# A nanobody interface on a bacterial FeoA-like domain

The target is a bacterial ferrous iron transporter FeoA-like domain-containing protein, possibly a single domain of it. The site spans strands and adjoining loops, where valines and prolines lie beside charged side chains.

Target sequence: MNLDEAKKGQLIKVTRIKDDLTRMQAIRLGIAEGSVVTCREIVPAGPVVVARNKQEIAIGRSLARTISVEPY

Starting nanobody (VHH) sequence: EVQLLESGGGEVQPGGSLRLSCAASGFTISSYSMSWYRQAPGKQREWVSHITTRGNTFYAESVKGRFTISRDNAKNTLYLQMSSLRAEDTAVYYCARHDYYYGRTNLVWGQGTLVTVKP

Predicted starting complex, target first:
Amino acid sequence: MNLDEAKKGQLIKVTRIKDDLTRMQAIRLGIAEGSVVTCREIVPAGPVVVARNKQEIAIGRSLARTISVEPY
Amino acid sequence: EVQLLESGGGEVQPGGSLRLSCAASGFTISSYSMSWYRQAPGKQREWVSHITTRGNTFYAESVKGRFTISRDNAKNTLYLQMSSLRAEDTAVYYCARHDYYYGRTNLVWGQGTLVTVKP
């Protein structure tokens, strides 16, 4: 599934980011293939808020649609 | 009864500033994530800003650096400080409370307050 399809509270692992530009954008946010995050919030028509360690990160929907994840 | 009442909208010149308020009743504002949305005439409602229960703030790219979301827990009120306003910021602004119910996000909406930036 894609990151924008996650639900609040779900622990997920990033499995694939398709292209280099998208991967670079994700890395600047602290997200890479193999990252494990908790989906904290799905802001309707807005970002997906995930938590990694103690840090909350907002990932825009267009980027989130390009990030493949699986339940962890 | 849960209610959200926006105020502070009005007409402003380009480059001007406004502070929008969203008075909450029937719940404690710090217990919920809160957002501002806006809807320009003929367009779909779009997300503007979000504050989490932990106090972390996030902004749409189009307003980043110009808008600041905050809350005053003693007054149970959410704010949106808007500066460097542009014509494209003209819209009805809504505050929203994020409810999570059976794994889904539901929004509780205010009535909206109109912001008009003169061309």

Every structure and binding outcome here is computed, and none is measured. Numbering is sequential along each chain and follows no antibody scheme. All mutations are in the binder, and each variant is built on the running best, initially the starting design.

## CDR3 and the CDR2 loop

Thr105Gly removes a CDR3 side chain from a residue that hydrogen-bonds to the backbone of target Ile42 and rests against Pro44. Its predicted affinity comes out behind that of the running best. Gly105 makes no steady contact, and the loss probably matters because nothing else in this design bonds to that backbone.

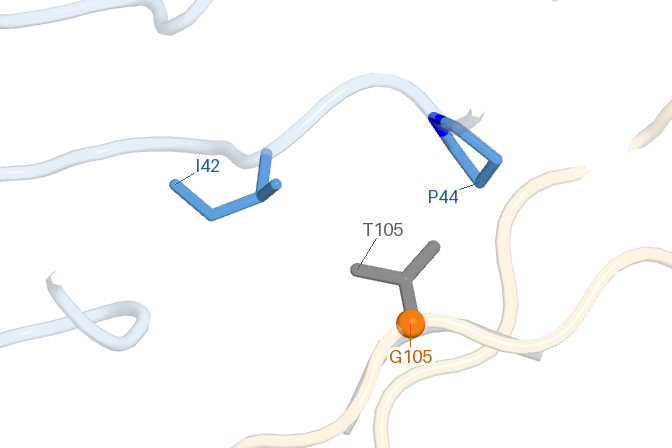
Thr105Gly beside target Ile42 and Pro44, with the old side chain in gray, the new in orange and target residues in blue. In every panel, a dashed line is a polar contact in that particular model; the description keeps to bonds found in a majority of the models.

Arg54Trp replaces a CDR2 arginine that lies against target Glu56, near the like charge of Arg40, while Leu107Trp enlarges a CDR3 contact with target Pro44. Computed affinity is similar, and neither is kept. Trp54 touches target Arg40, Ala51, Lys54 and Glu56, and Trp107 stays on Pro44. Binder His50 and His98 gain contacts while Thr105 loses one, so the changes may offset each other.

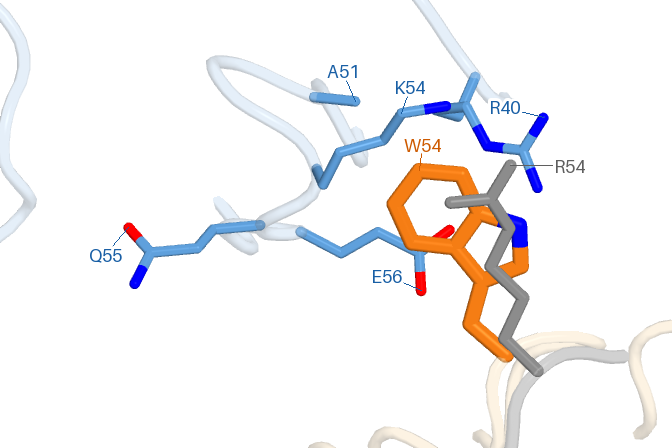
Arg54Trp with target Arg40, Ala51, Lys54, Gln55 and Glu56.

Asn56Ser shortens a CDR2 side chain that hydrogen-bonds to target Glu56. In the prediction it looks like an improvement, and it becomes the running best. Ser56 keeps the bond and also packs against the glutamate, suggesting that the shorter donor fits more closely.

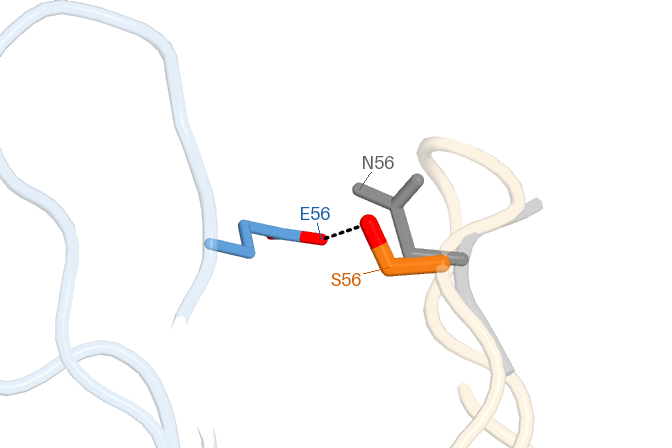
Asn56Ser with target Glu56.

Ser56Lys changes that same partner of target Glu56, and Leu107Tyr changes the leucine on target Pro44. The pair is predicted to be strongly affinity-reducing and is dropped. No reliable binding arrangement emerges. Lysine may be too long despite its complementary charge, but the tyrosine's effect cannot be separated.

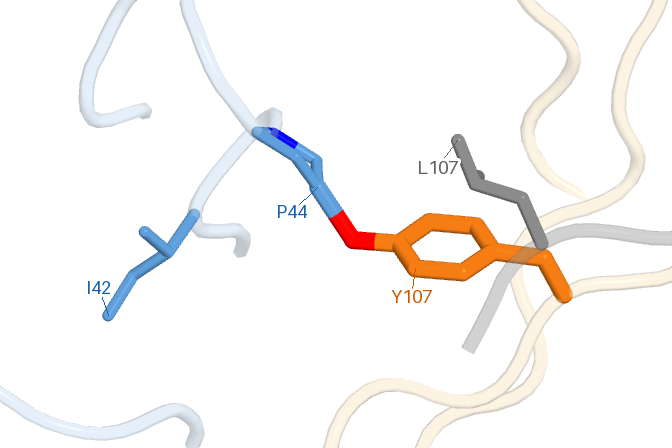
Leu107Tyr with target Ile42 and Pro44.

## CDR1 and CDR2 opposite the target's strands

His50Phe and Phe58Lys both lie in CDR2. His50 hydrogen-bonds to target Glu41 and touches Val43, while Phe58 covers target Val49, Glu56, Ile57 and Ala58. With both swapped in, the nanobody ends up a far weaker predicted binder and cannot be placed with confidence. Losing either a hydrogen-bonding ring or a broad aromatic contact could explain this.

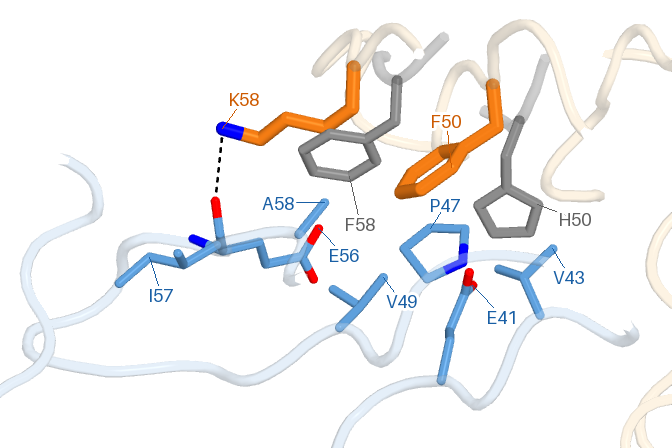
His50Phe and Phe58Lys with target Glu41, Val43, Val49, Glu56, Ile57 and Ala58.

Ser35Phe, at a CDR1 position that only grazes target Val43, is paired with His50Phe at the contact with target Glu41 and Val43. The modelled binder holds the target far less firmly, and its position is uncertain. Phenylalanine cannot hydrogen-bond to the glutamate, and added bulk at position 35 may crowd the interface.

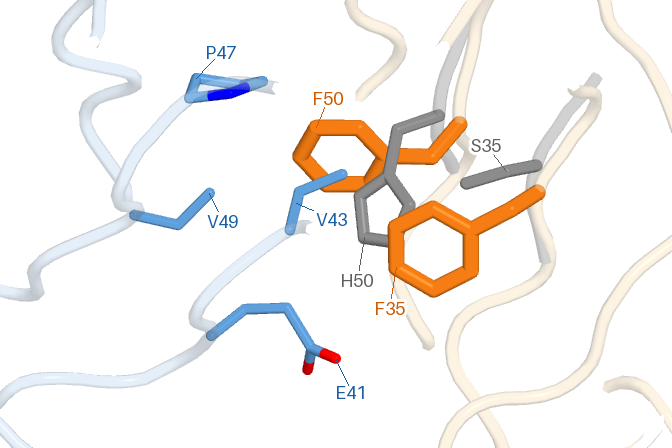
Ser35Phe and His50Phe with target Glu41, Val43, Pro47 and Val49.

His50Trp and Phe58Trp enlarge the rings facing target Glu41 and the Val49 patch, respectively. Predicted affinity comes out far behind the running best, with no dependable model of the complex. Tryptophan can donate a hydrogen bond, so size or geometry at either position is a plausible obstacle.

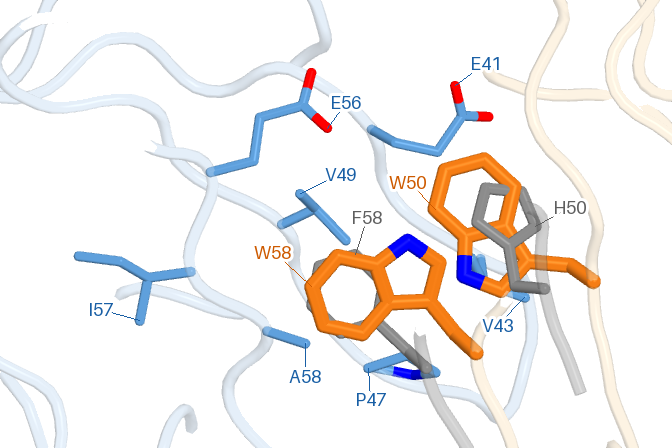
His50Trp and Phe58Trp with target Glu41, Val43, Val49, Glu56, Ile57 and Ala58.

Ser33Asn in CDR1 and Thr52Glu in CDR2 replace residues that hydrogen-bond to target Glu41 and Glu56, respectively. Computed affinity is far lower, and the new contacts cannot be assigned. A carboxylate near two target glutamates would probably be repelled, although Asn33 may also contribute.

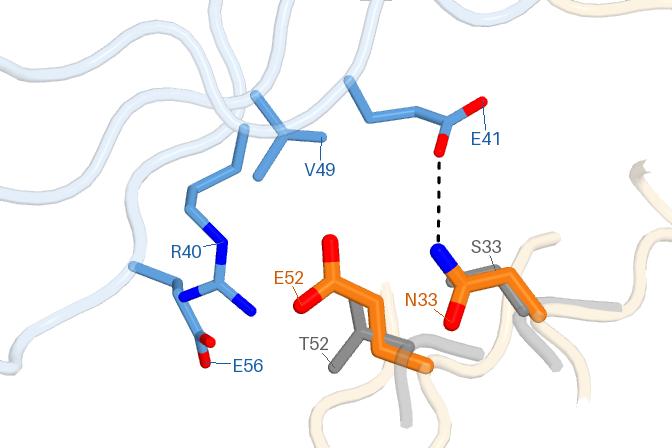
Ser33Asn and Thr52Glu with target Arg40, Glu41, Val49 and Glu56.

Arg54His replaces the arginine beside target Arg40 and Glu56. The predicted result looks like a draw, and the arginine stays. His54 touches and hydrogen-bonds to target Glu56, but the contacts do not explain why this brings no benefit.

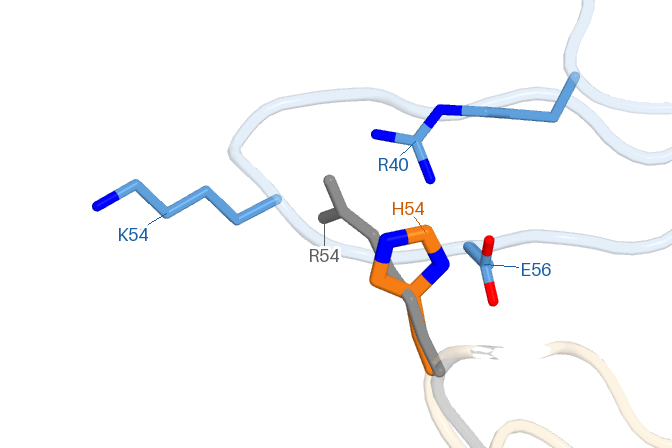
Arg54His with target Arg40, Lys54 and Glu56.

His50Lys alone alters the contact with target Glu41 and Val43. It is a strongly affinity-reducing change in the prediction, leaving no trustworthy placement. Positive charge appears insufficient here, and histidine's compact shape and hydrogen-bond geometry probably both matter.

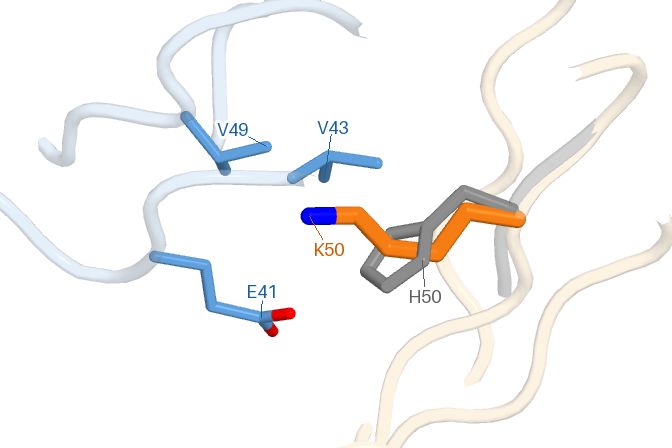
His50Lys, laid onto the earlier design's pose, with target Glu41, Val43 and Val49.

## Around target Glu41 to Pro44

His98Leu and Thr105Ala make CDR3 less polar. His98 lies against target Val43, while Thr105 bonds to the target's Ile42 backbone and touches Pro44. These swaps yield a stronger predicted binder, and both join Ser56 in the running best. Leu98 meets target Glu41 and Pro44, and Ala105 retains the proline contact. Binder Tyr100 shifts its hydrogen bond from target Glu41 to the Ile42 backbone, which may compensate for the threonine. Neither mutation can be credited alone.

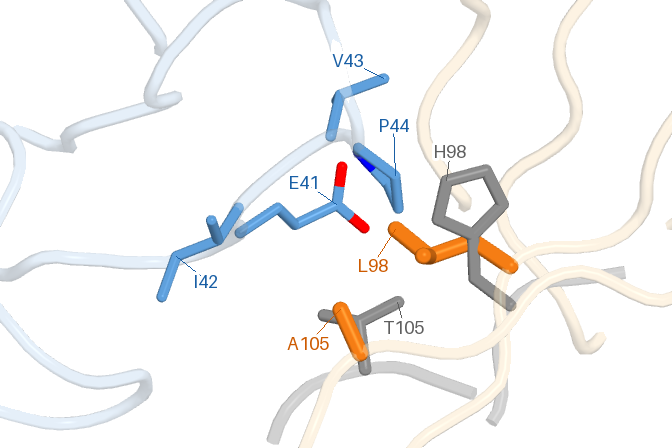
His98Leu and Thr105Ala with target Glu41, Ile42, Val43 and Pro44.

Ser33Gly removes a hydroxyl from a hydrogen-bond partner of target Glu41, and Asn106Ser changes a CDR3 residue with no steady contact. With this pair, the binder is expected to hold the target more firmly, and both are carried forward. Gly33 and Ser106 only brush target Glu41 and Pro44, respectively. However, binder Thr52 now packs against target Glu41 and Val49, and the backbone of binder Thr53 bonds to Glu41. Glycine may make room for CDR2 to settle closer, though its effect is not isolated.

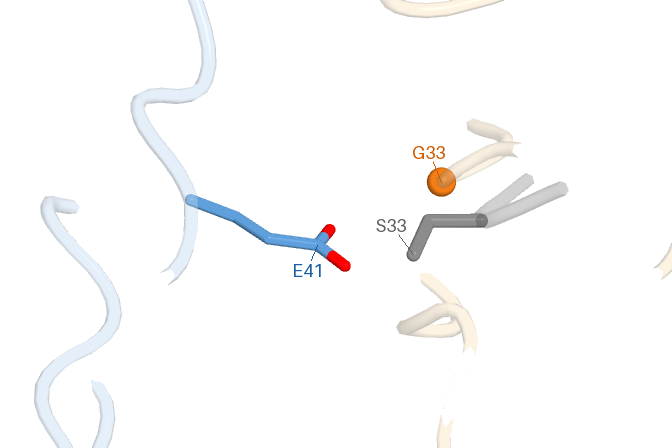
Ser33Gly with target Glu41.

Ala105Gly deletes a methyl group that now contacts target Ile42 and Pro44. Predicted affinity comes out even, and alanine is retained. Gly105 only skims both residues. Glycine may be tolerated here, unlike in the starting design, because binder Tyr100 now supplies the bond to the target backbone.

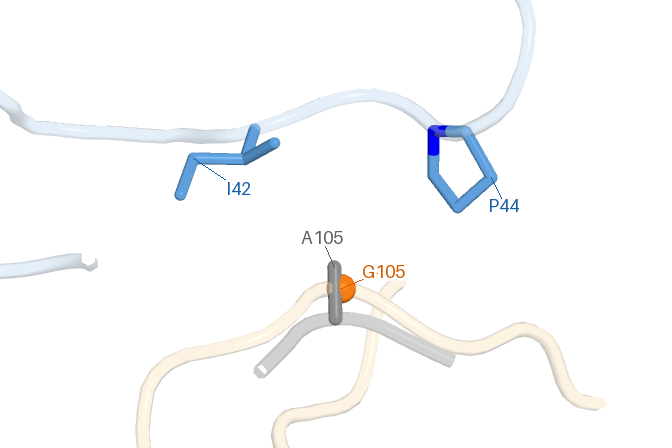
Ala105Gly with target Ile42 and Pro44.

## Central and peripheral CDR contacts

Phe58Trp enlarges the ring over target Val49, Glu56, Ile57 and Ala58, while Tyr100Lys replaces the residue that touches target Lys8 and bonds to the Ile42 backbone. Computed affinity is far lower than for the running best. Trp58 reaches only Ile57 and Ala58, and Lys100 makes just a backbone hydrogen bond to Lys8. Binder Asp99 and Tyr102 gain contacts with target Lys8 and Gly9, but binder Thr52, Thr53 and Leu98 each lose one. The new peripheral contacts apparently cannot replace the central ones.

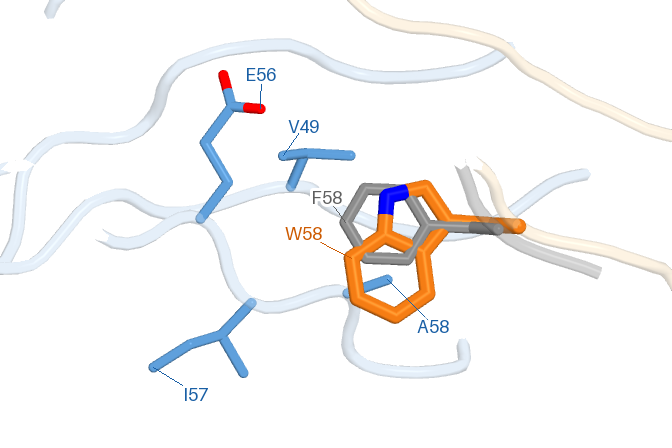
Phe58Trp with target Val49, Glu56, Ile57 and Ala58.

Arg54Ser shortens the residue beside target Arg40 and Glu56, and Asp99Glu lengthens a CDR3 residue without a steady partner. In the model this looks like no real change, so neither is adopted. Ser54 hydrogen-bonds to target Glu56, while Glu99 remains unengaged. Repulsion between the two arginines seems to cost little.

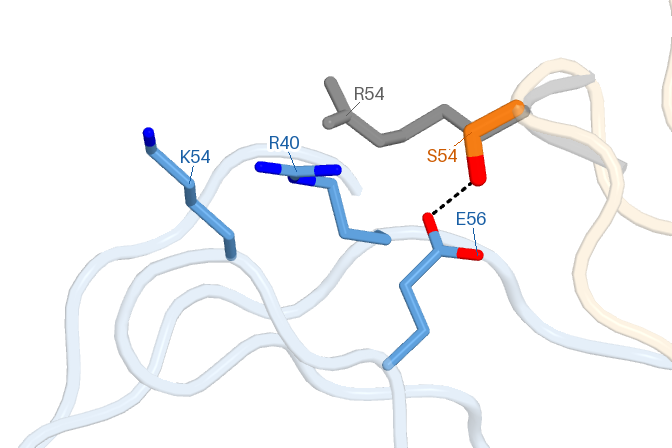
Arg54Ser with target Arg40, Lys54 and Glu56.

Gly33Ser restores serine where glycine lightly touches target Glu41, and Leu98Gly removes a side chain now spanning target Ile42, Val43 and Pro44. The combination is predicted to reduce affinity sharply. Ser33 regains its bond to Glu41, but Gly98 has no stable contact, and the contacts that binder Thr52 and Thr53 gained earlier disappear. A gap in the nonpolar packing and a displaced CDR2 could both contribute.

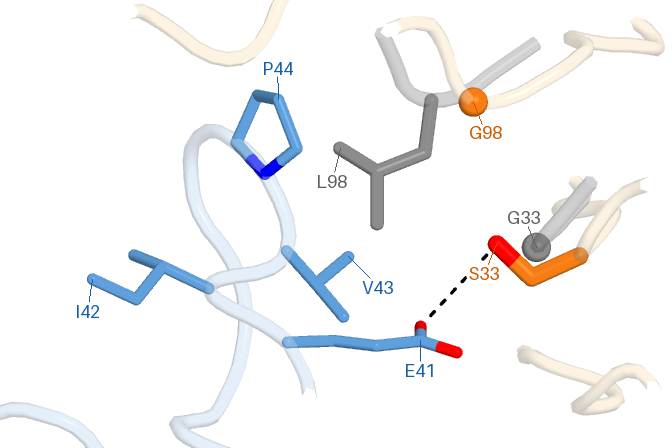
Gly33Ser and Leu98Gly with target Glu41, Ile42, Val43 and Pro44.

Gly33Leu in CDR1 and Ile51Arg in CDR2 change two residues in marginal contact with target Glu41. With them swapped in, the nanobody ends up a much weaker predicted binder. Leu33 presses against target Glu41 and Val43, while Arg51 finds no steady partner. Binder Tyr100 gains a bond to Glu41 and binder His50 reaches target Pro47, but His50 loses its Glu41 bond and Thr52 its packing on Glu41 and Val49. Bulk at position 33 may push CDR2 away, or the arginine may disturb that loop.

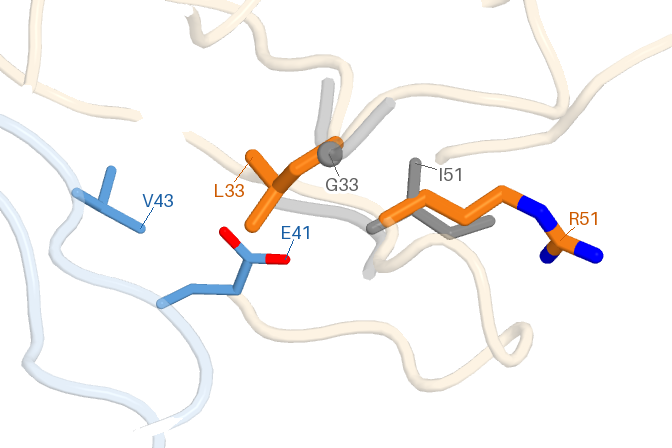
Gly33Leu and Ile51Arg with target Glu41 and Val43.

## The whole interface

The best design carries Ser33Gly, Asn56Ser, His98Leu, Thr105Ala and Asn106Ser. It is predicted to bind far better than the starting design, with a confidently modelled interface.

Final sequence: EVQLLESGGGEVQPGGSLRLSCAASGFTISSYGMSWYRQAPGKQREWVSHITTRGSTFYAESVKGRFTISRDNAKNTLYLQMSSLRAEDTAVYYCARLDYYYGRASLVWGQGTLVTVKP

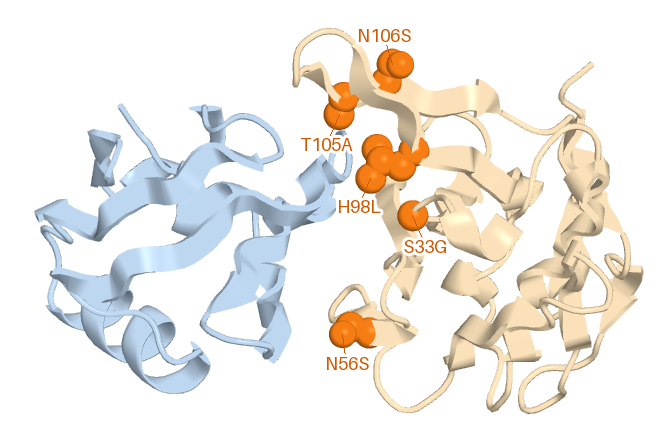
The final complex, with the target in pale blue, the binder in pale orange and side chains that differ from the start as orange spheres.

The predictions favor compact hydrogen-bond partners for the target's two glutamates: binder His50 and the Thr53 backbone for Glu41, and binder Thr52 and Ser56 for Glu56. Glycine at binder position 33 appears to leave room for this arrangement.

They also favor nonpolar cover for the adjoining surface. Binder Phe58 lies over the target's Val49 patch, while binder Leu98, Ala105 and Leu107 line target Ile42 to Pro44. A hydrogen bond to the Ile42 backbone, supplied here by binder Tyr100, seems worth preserving. Framework Tyr37 and Trp47 contact the target between Val43 and Pro47, although no variant tests them. Binder position 54 accepts varied side chains without predicted gain.

The predictions disfavor replacing His50. On evidence from paired mutations only, they also argue against bulk at binder positions 33 and 35, long charged side chains at 51, 52 and 56, replacing Phe58 or Tyr100, and removing the side chain at 98.